Student: The target is fructose-like phosphotransferase enzyme IIB component 2, from Bacillota: MKSQGFLFTMKVKKGGTAMKKKIVGLCACPAGIAHTYIVADKLEGEAKRMGYEAKVETQGFAGIENELTREDLNEASLIILANDIAISGEERFEGYEAKTVHSSMHEILHHAHEVIERFFEKEG

The starting nanobody, numbered sequentially along its chain, is: ELQLVESGGGLVQAGGSLTVSCAASGFTGGFAMEGWSRQAPGKERELVAAILLSGYRVYADTVKGRFTISRDNAKNTLYLQMNSLKPEDTAMYYCAKVSPGSYSNFDYWGQGTQVTVSG

Predicted starting complex, target first:
């Protein structure tokens, strides 16, 4: 019967298909409000270009945007903190140290690809 | 010679609209980010809107939904459309730009255009 085979095939493909790994980030900078958004845009773009899902929170003049939830942190394979200053809600990241990389705004701006690549090479 | 010249300021009634412009001359390349700041008497200058090279736009909470930043690359002109203006929007409005090599601070500023909202 095609209907039963179709449902089995759809379930197996959906359940057996590899899901994209997720990278989340947070960007914050004390002096360069522009810097925060430029770096966040770069990180999100590079992660997506490398085949990851991506969500990057910013803390700047527009307040908190794209705020990372507990679900986001749990789903993420990599958490990148590119905060050059203390951030709002930093306690959210307690317990996630094994998948957290502390970086700088400058490092992400110029070397986002290498930061991501190096982390997953260690994992693999 | 590098210049940023704002224009379009003036007196407007509360609830009204106004567009301010920033013409850039002497620049040979794109900017990583362009923005509008404002300074009311006795207050610190605050960034209210910005647009990234990618086209991503960011707004301060106090102006979201009322202000729209845009850029005309052919005219090398940055705009701020201000709708539903309030007396607290009264300020000197400055355009500013981040050079490609800077990434952290606005490197260039105009002299400003005054917006006064009455009523």
């Amino acid at each position: 019967m095609k209907s039963q085979g179709f449902l089995f095939t759809m379930k197996v493909k959906k359940g057996g298909t590899a899901m994209k790994k997720k990278i989340v980030g947070l960007c914050a900078c004390p002096a360069g409000i522009a810097h925060t958004y430029i770096v966040a845009d770069k990180l999100e773009g590079e992660a997506k270009r490398m085949g990851y899902e991506a969500k990057v929170e910013t803390q700047g003049f527009a307040g908190i945007e794209n705020e990372l939830t507990r679900e986001d942190l749990n789903e993420a394979s990599l958490i990148i903190l590119a905060n050059d200053i203390a951030i709002s809600g930093e306690e959210r990241f307690e317990g996630y140290e094994a998948k957290t990389v502390h970086s700088s705004m400058h490092e992400i701006l110029h070397h986002a690809h290498e930061v991501i690549e190096r982390f997953f090479e260690k994992e693999g | 010679e590098l210049q940023l010249v704002e224009s379009g300021g003036g007196l407007v009634q509360a609830g009204g609209s106004l567009t301010v412009s920033c013409a850039a001359s002497g620049f040979t390349g794109g900017f990583a980010m362009e923005g509008w700041s404002r300074q009311a008497p006795g207050k610190e200058r605050e960034l209210v809107a910005a647009i990234l090279l990618s086209g991503y736009r960011v707004y301060a909470d106090t102006v979201k939904g009322r202000f729209t930043i845009s850029r005309d690359n052919a005219k090398n002109t940055l705009y701020l459309q201000m709708n539903s203006l309030k007396p607290e929007d009264t300020a000197m409005y400055y355009c500013a730009k981040v050079s490609p090599g800077s990434y952290s601070n606005f490197d260039y500023w105009g002299q400003g255009t005054q917006v006064t909202v009455s009523g």

Tutor: Every structure and every effect on binding discussed here is computed rather than measured.

Student: The first trial is L52R, in CDR2, where the binder's leucine rests against target Y37 and I38. What happens?

Tutor: It is predicted to boost binding greatly and becomes the reference, the best design so far. R52 lies against target Y37 and D41 and forms a salt bridge with D41. That charge pairing probably outweighs two losses: binder M33 leaves target I38, and binder Y56 loses its hydrogen bond to target E65.

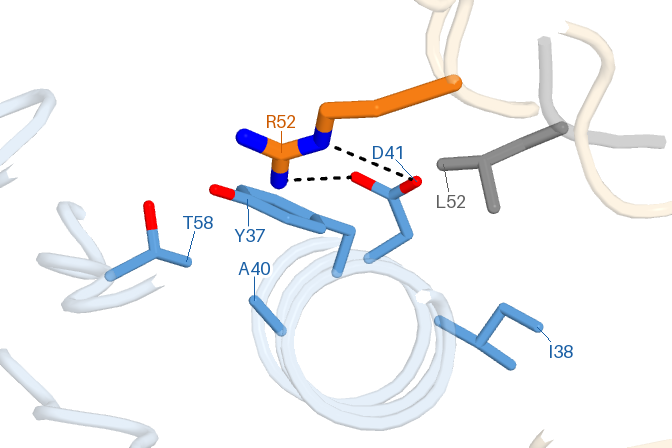
L52R is shown with the old side chain gray, the new one orange, and target residues including Y37, I38 and D41 blue. Here and below, any dashes link polar atoms that lie close in one sampled model; only those that persist from model to model count as bonds in the text.

Student: What about R52L/R57T? R52 holds that salt bridge, while binder R57 has no steady target partner.

Tutor: The pair is expected to hurt. L52 touches target Y37 and D41 without the bridge, T57 makes no lasting contact, and binder M33 regains target I38. Given the first trial, the missing charge at 52 is the likely cause.

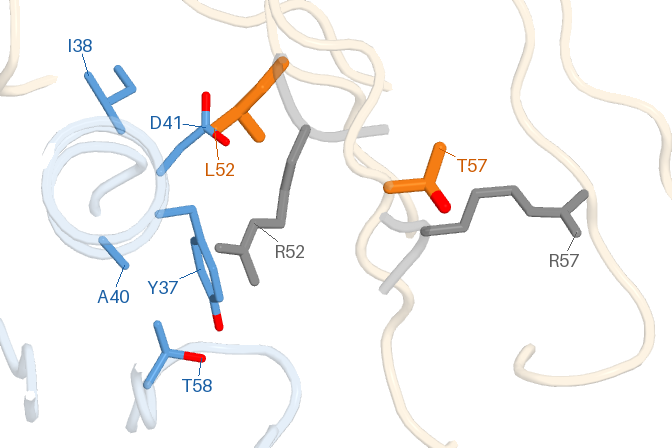
R52L/R57T is shown with target Y37, I38 and D41.

Student: In CDR1, M33 sits against target A34 and Y37. How does M33I fare?

Tutor: The calculation disfavors it. Isoleucine keeps both partners, so the contacts don't explain the result. Perhaps its branched shape fits less comfortably than flexible methionine.

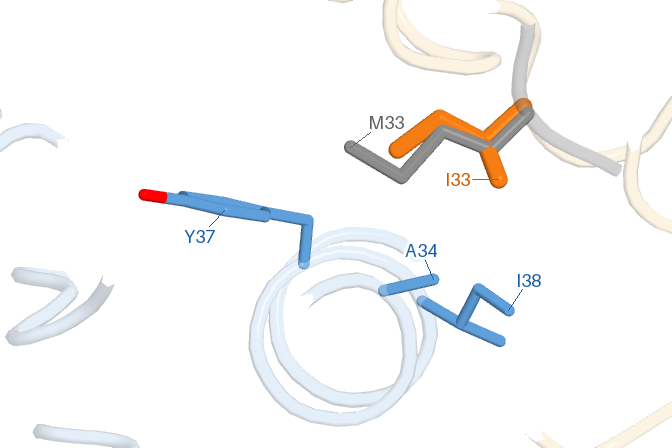
M33I is shown with target A34, Y37 and I38.

Student: And S102R, at a CDR3 serine that only grazes target I38?

Tutor: Predicted binding is about the same, so the reference stays. Arginine also just brushes I38, apparently finding no partner for its charge.

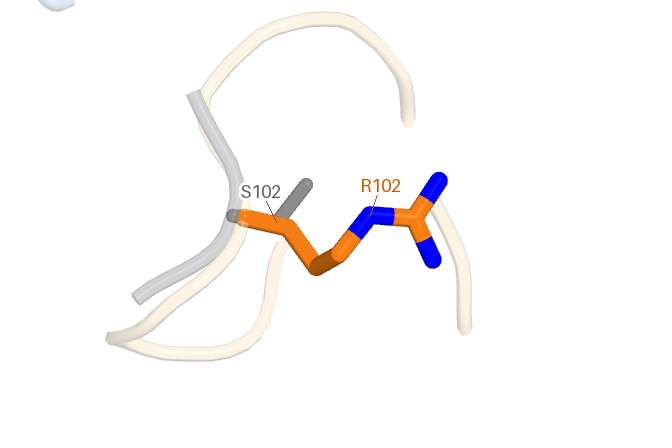
S102R is shown with no target residue close enough to draw.

Student: R52Y replaces the arginine that meets target Y37 and D41. What follows?

Tutor: The modelled interface deteriorates sharply, and the binder cannot be placed reliably. Tyrosine is bulky and neutral, so it presumably cannot replace the charge pairing with D41.

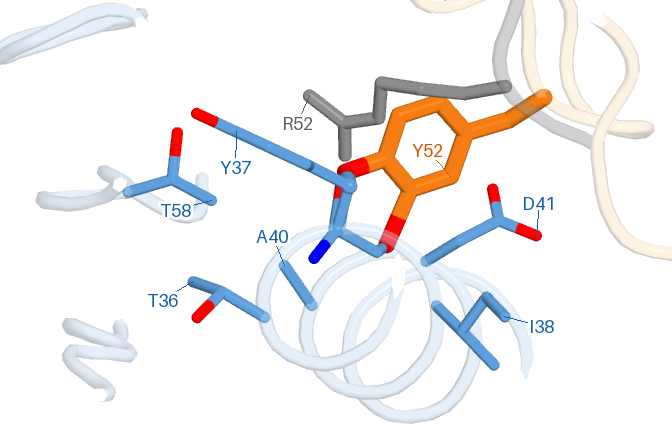
R52Y is shown with target Y37, I38 and D41.

Student: In CDR3, S104 touches target H35 and shares a backbone-to-backbone hydrogen bond with target A34. What does S104V do?

Tutor: The calculation is indifferent, and the mutation is not kept. Valine only skims target I33, A34 and H35. The contacts don't explain why losing the bond costs so little.

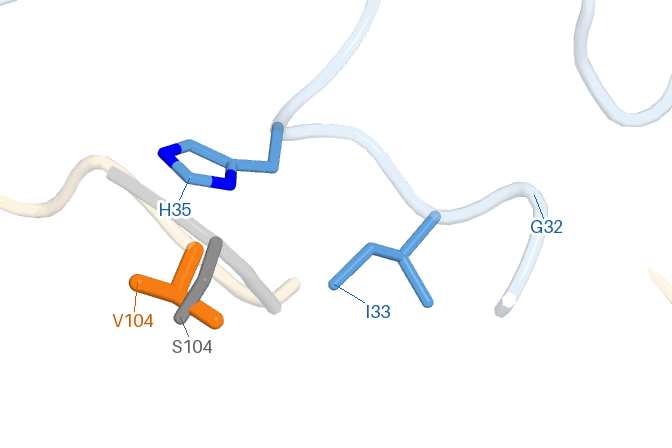
S104V is shown with target G32, I33 and H35.

Student: Its neighbor Y103 leans on target L109. What about Y103F?

Tutor: Little change is expected, so tyrosine stays. Phenylalanine contacts target L109 and H110, suggesting that the ring does the work and the hydroxyl is dispensable.

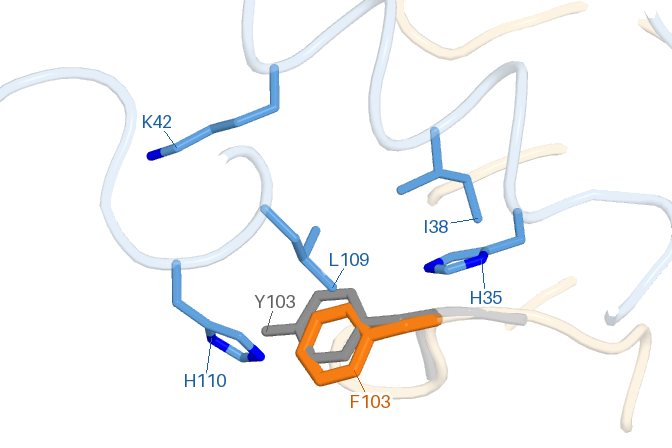
Y103F is shown with target H35, L109 and H110.

Student: V58L/S104G changes a CDR2 valine touching target F61, plus the serine that meets target A34 and H35. How does it compare?

Tutor: It comes out about level in the calculation, and the reference is unchanged. L58 reaches target Y37, F61, A62 and E65, while G104 loses the backbone bond and only grazes target I33, A34, H35 and I38. A gain and a loss may cancel, but this trial cannot separate them.

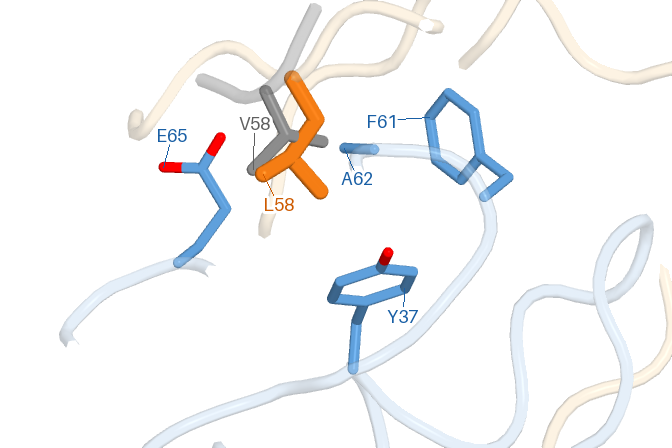
V58L is shown with target Y37, F61, A62 and E65.

Student: What if M33E replaces the methionine beside target A34 and Y37?

Tutor: That is predicted to diminish binding severely. No dependable pose emerges. A plausible reason is the cost of burying a carboxylate against a methyl group and an aromatic ring.

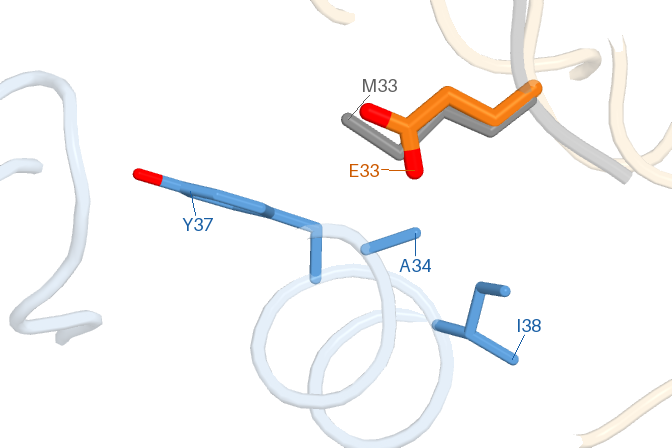
M33E is laid onto the earlier design's pose, with target A34, Y37 and I38.

Student: And A50D, where the CDR2 alanine lightly brushes target F61?

Tutor: It is strongly disfavored by the calculation, leaving the binder's placement uncertain. Aspartate would probably have to shed water beside that nonpolar ring, with little in return.

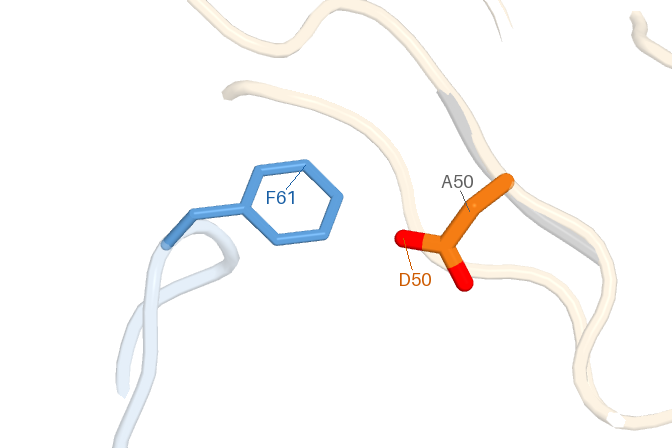
A50D is laid onto the earlier design's pose, with target F61.

Student: S104Q/F106V alters CDR3, where S104 meets target A34 and H35, and F106 rests on A34. What is the result?

Tutor: The pair is expected to hurt badly. Neither new residue keeps a steady contact, although binder M33 picks up target I38 and binder Y103 picks up target H35. Glutamine may fit poorly, or valine may be too short to replace the ring; neither can be singled out.

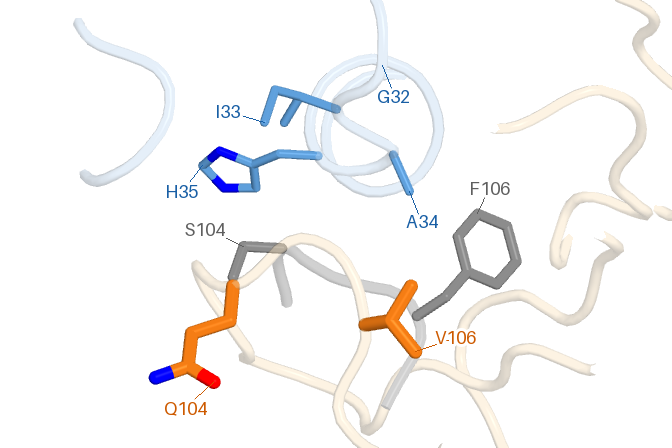
S104Q/F106V is shown with target I33, A34 and H35.

Student: In CDR2, S54 touches and hydrogen-bonds to target D41. How does S54K do?

Tutor: The modelled interface deteriorates. Lysine finds no stable partner despite the acidic residue nearby. Its long side chain may put the charge in the wrong place to pair.

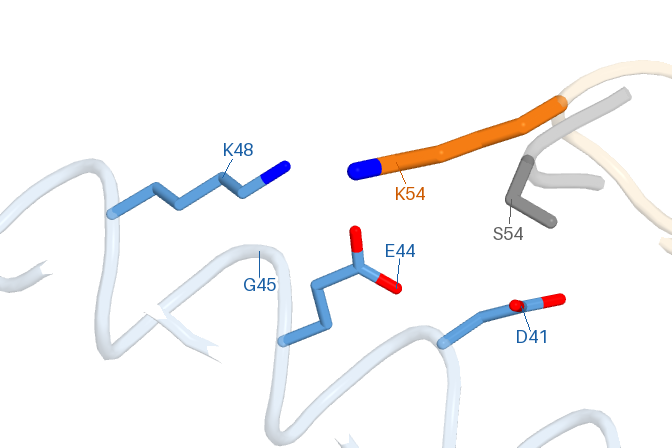
S54K is shown with target D41, E44, G45 and K48.

Student: What about V58L/S102N? The valine contacts target F61, and the serine hardly reaches target I38.

Tutor: This trial is favored by the calculation, and both mutations enter the reference. L58 spreads across target Y37, F61, A62 and E65, while N102 remains at the fringe of I38. Leucine's wider reach is a plausible explanation, but neither mutation is tested alone.

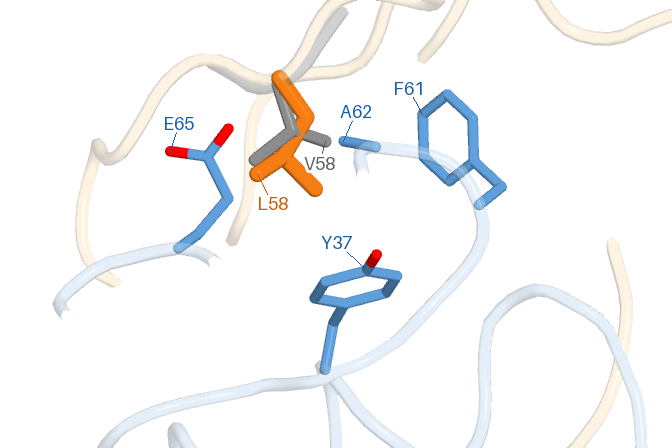
V58L is shown with target Y37, F61, A62 and E65.

Student: R52W/S104I replaces the arginine at target Y37 and D41, and the serine whose backbone now bonds to target A34 and H35. What happens?

Tutor: It is predicted to diminish binding greatly, with no trustworthy pose. Losing the salt bridge would fit the other results at 52, though isoleucine may contribute too.

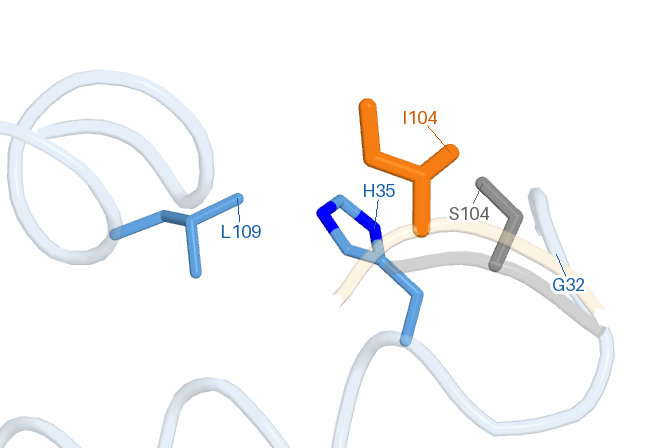
S104I is shown with target G32, H35 and L109.

Student: And L58M, at the leucine spanning target Y37, F61, A62 and E65?

Tutor: That is expected to hurt. Methionine keeps Y37 and F61 but loses A62 and E65, while binder A50 settles against F61. Leucine's branched end seems to fill this patch better.

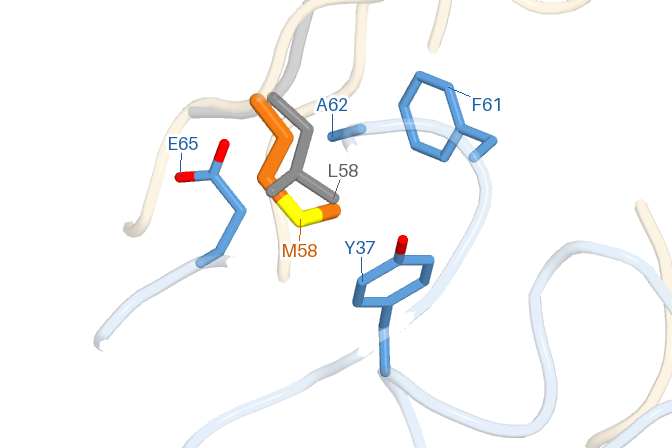
L58M is shown with target Y37, F61, A62 and E65.

Student: S54L changes the serine that hydrogen-bonds to target D41. How does it fare?

Tutor: The modelled interface improves, making this the reference. L54 lies against target D41 and E44. Binder Y56 also gains contact with E44, and binder Y103 gains a backbone hydrogen bond to target H35. Acidic side chains have carbon stems that leucine can cover, which may repay the lost serine bond. Lysine, by contrast, gives up that bond with no steady contact to replace it.

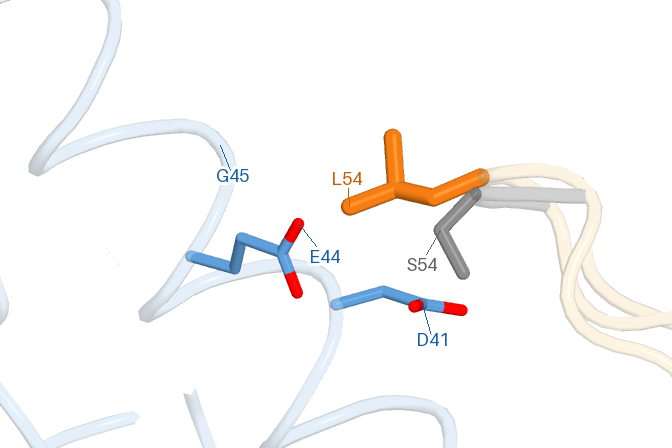
S54L is shown with target D41, E44 and G45.

Student: What does R52H do, in place of the arginine touching target Y37 and bridging to D41?

Tutor: The calculation disfavors it heavily and yields no reliable placement. Histidine is shorter and mostly uncharged at neutral pH, so it probably cannot sustain the bridge.

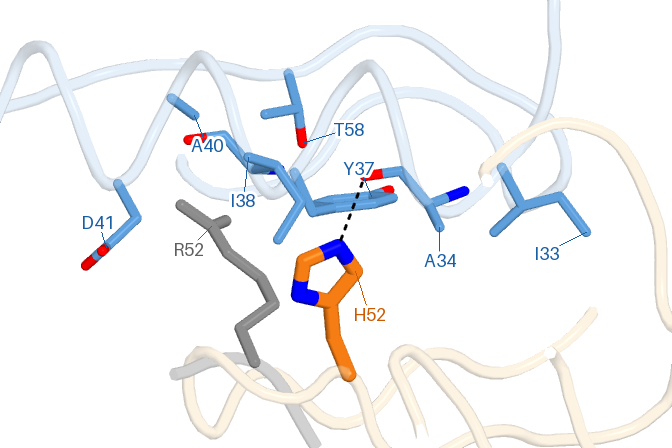
R52H is shown with target Y37, I38 and D41.

Student: Which design comes out best overall?

Tutor: The one carrying R52, L54, L58 and N102, or L52R/S54L/V58L/S102N. It is predicted to bind far better than the start, and its interface is modelled with confidence: ELQLVESGGGLVQAGGSLTVSCAASGFTGGFAMEGWSRQAPGKERELVAAIRLLGYRLYADTVKGRFTISRDNAKNTLYLQMNSLKPEDTAMYYCAKVSPGNYSNFDYWGQGTQVTVSG

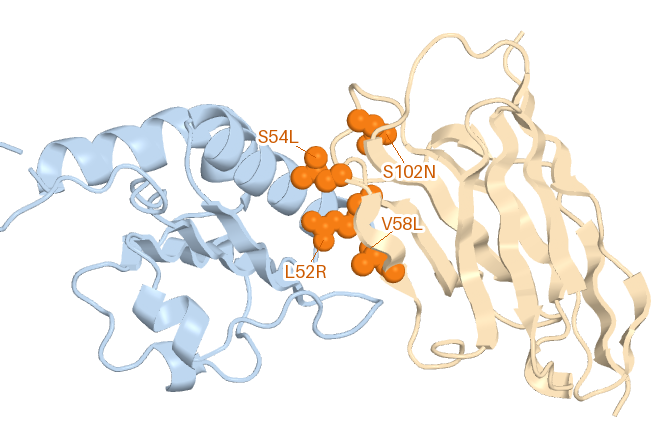
The final complex is shown with the target pale blue, the binder pale orange, and side chains that differ from the start as orange spheres.

Student: So what does this target want from a binder?

Tutor: Above all, the predictions favor arginine at binder position 52, lying on target Y37 and paired with D41. They favor leucine at 54 against target D41 and E44, leucine at 58 around target F61, and methionine at 33 against target A34 and Y37.

In CDR3, either tyrosine or phenylalanine at 103 suits target L109, while 102 tolerates variation. S104 bonds to the backbone of target A34, though valine is tolerated there, and F106 ends up against target I33. In the framework, L47 and A60 meet target F61 and K64 pairs with target E65, but no trial tests them.

The predictions argue against leucine or aromatic rings at binder position 52, acidic residues at 33 or 50, isoleucine at 33, lysine at 54, methionine at 58, and the S104Q/F106V pair. They favor one well-placed positive charge at target D41, surrounded by closely fitting nonpolar side chains.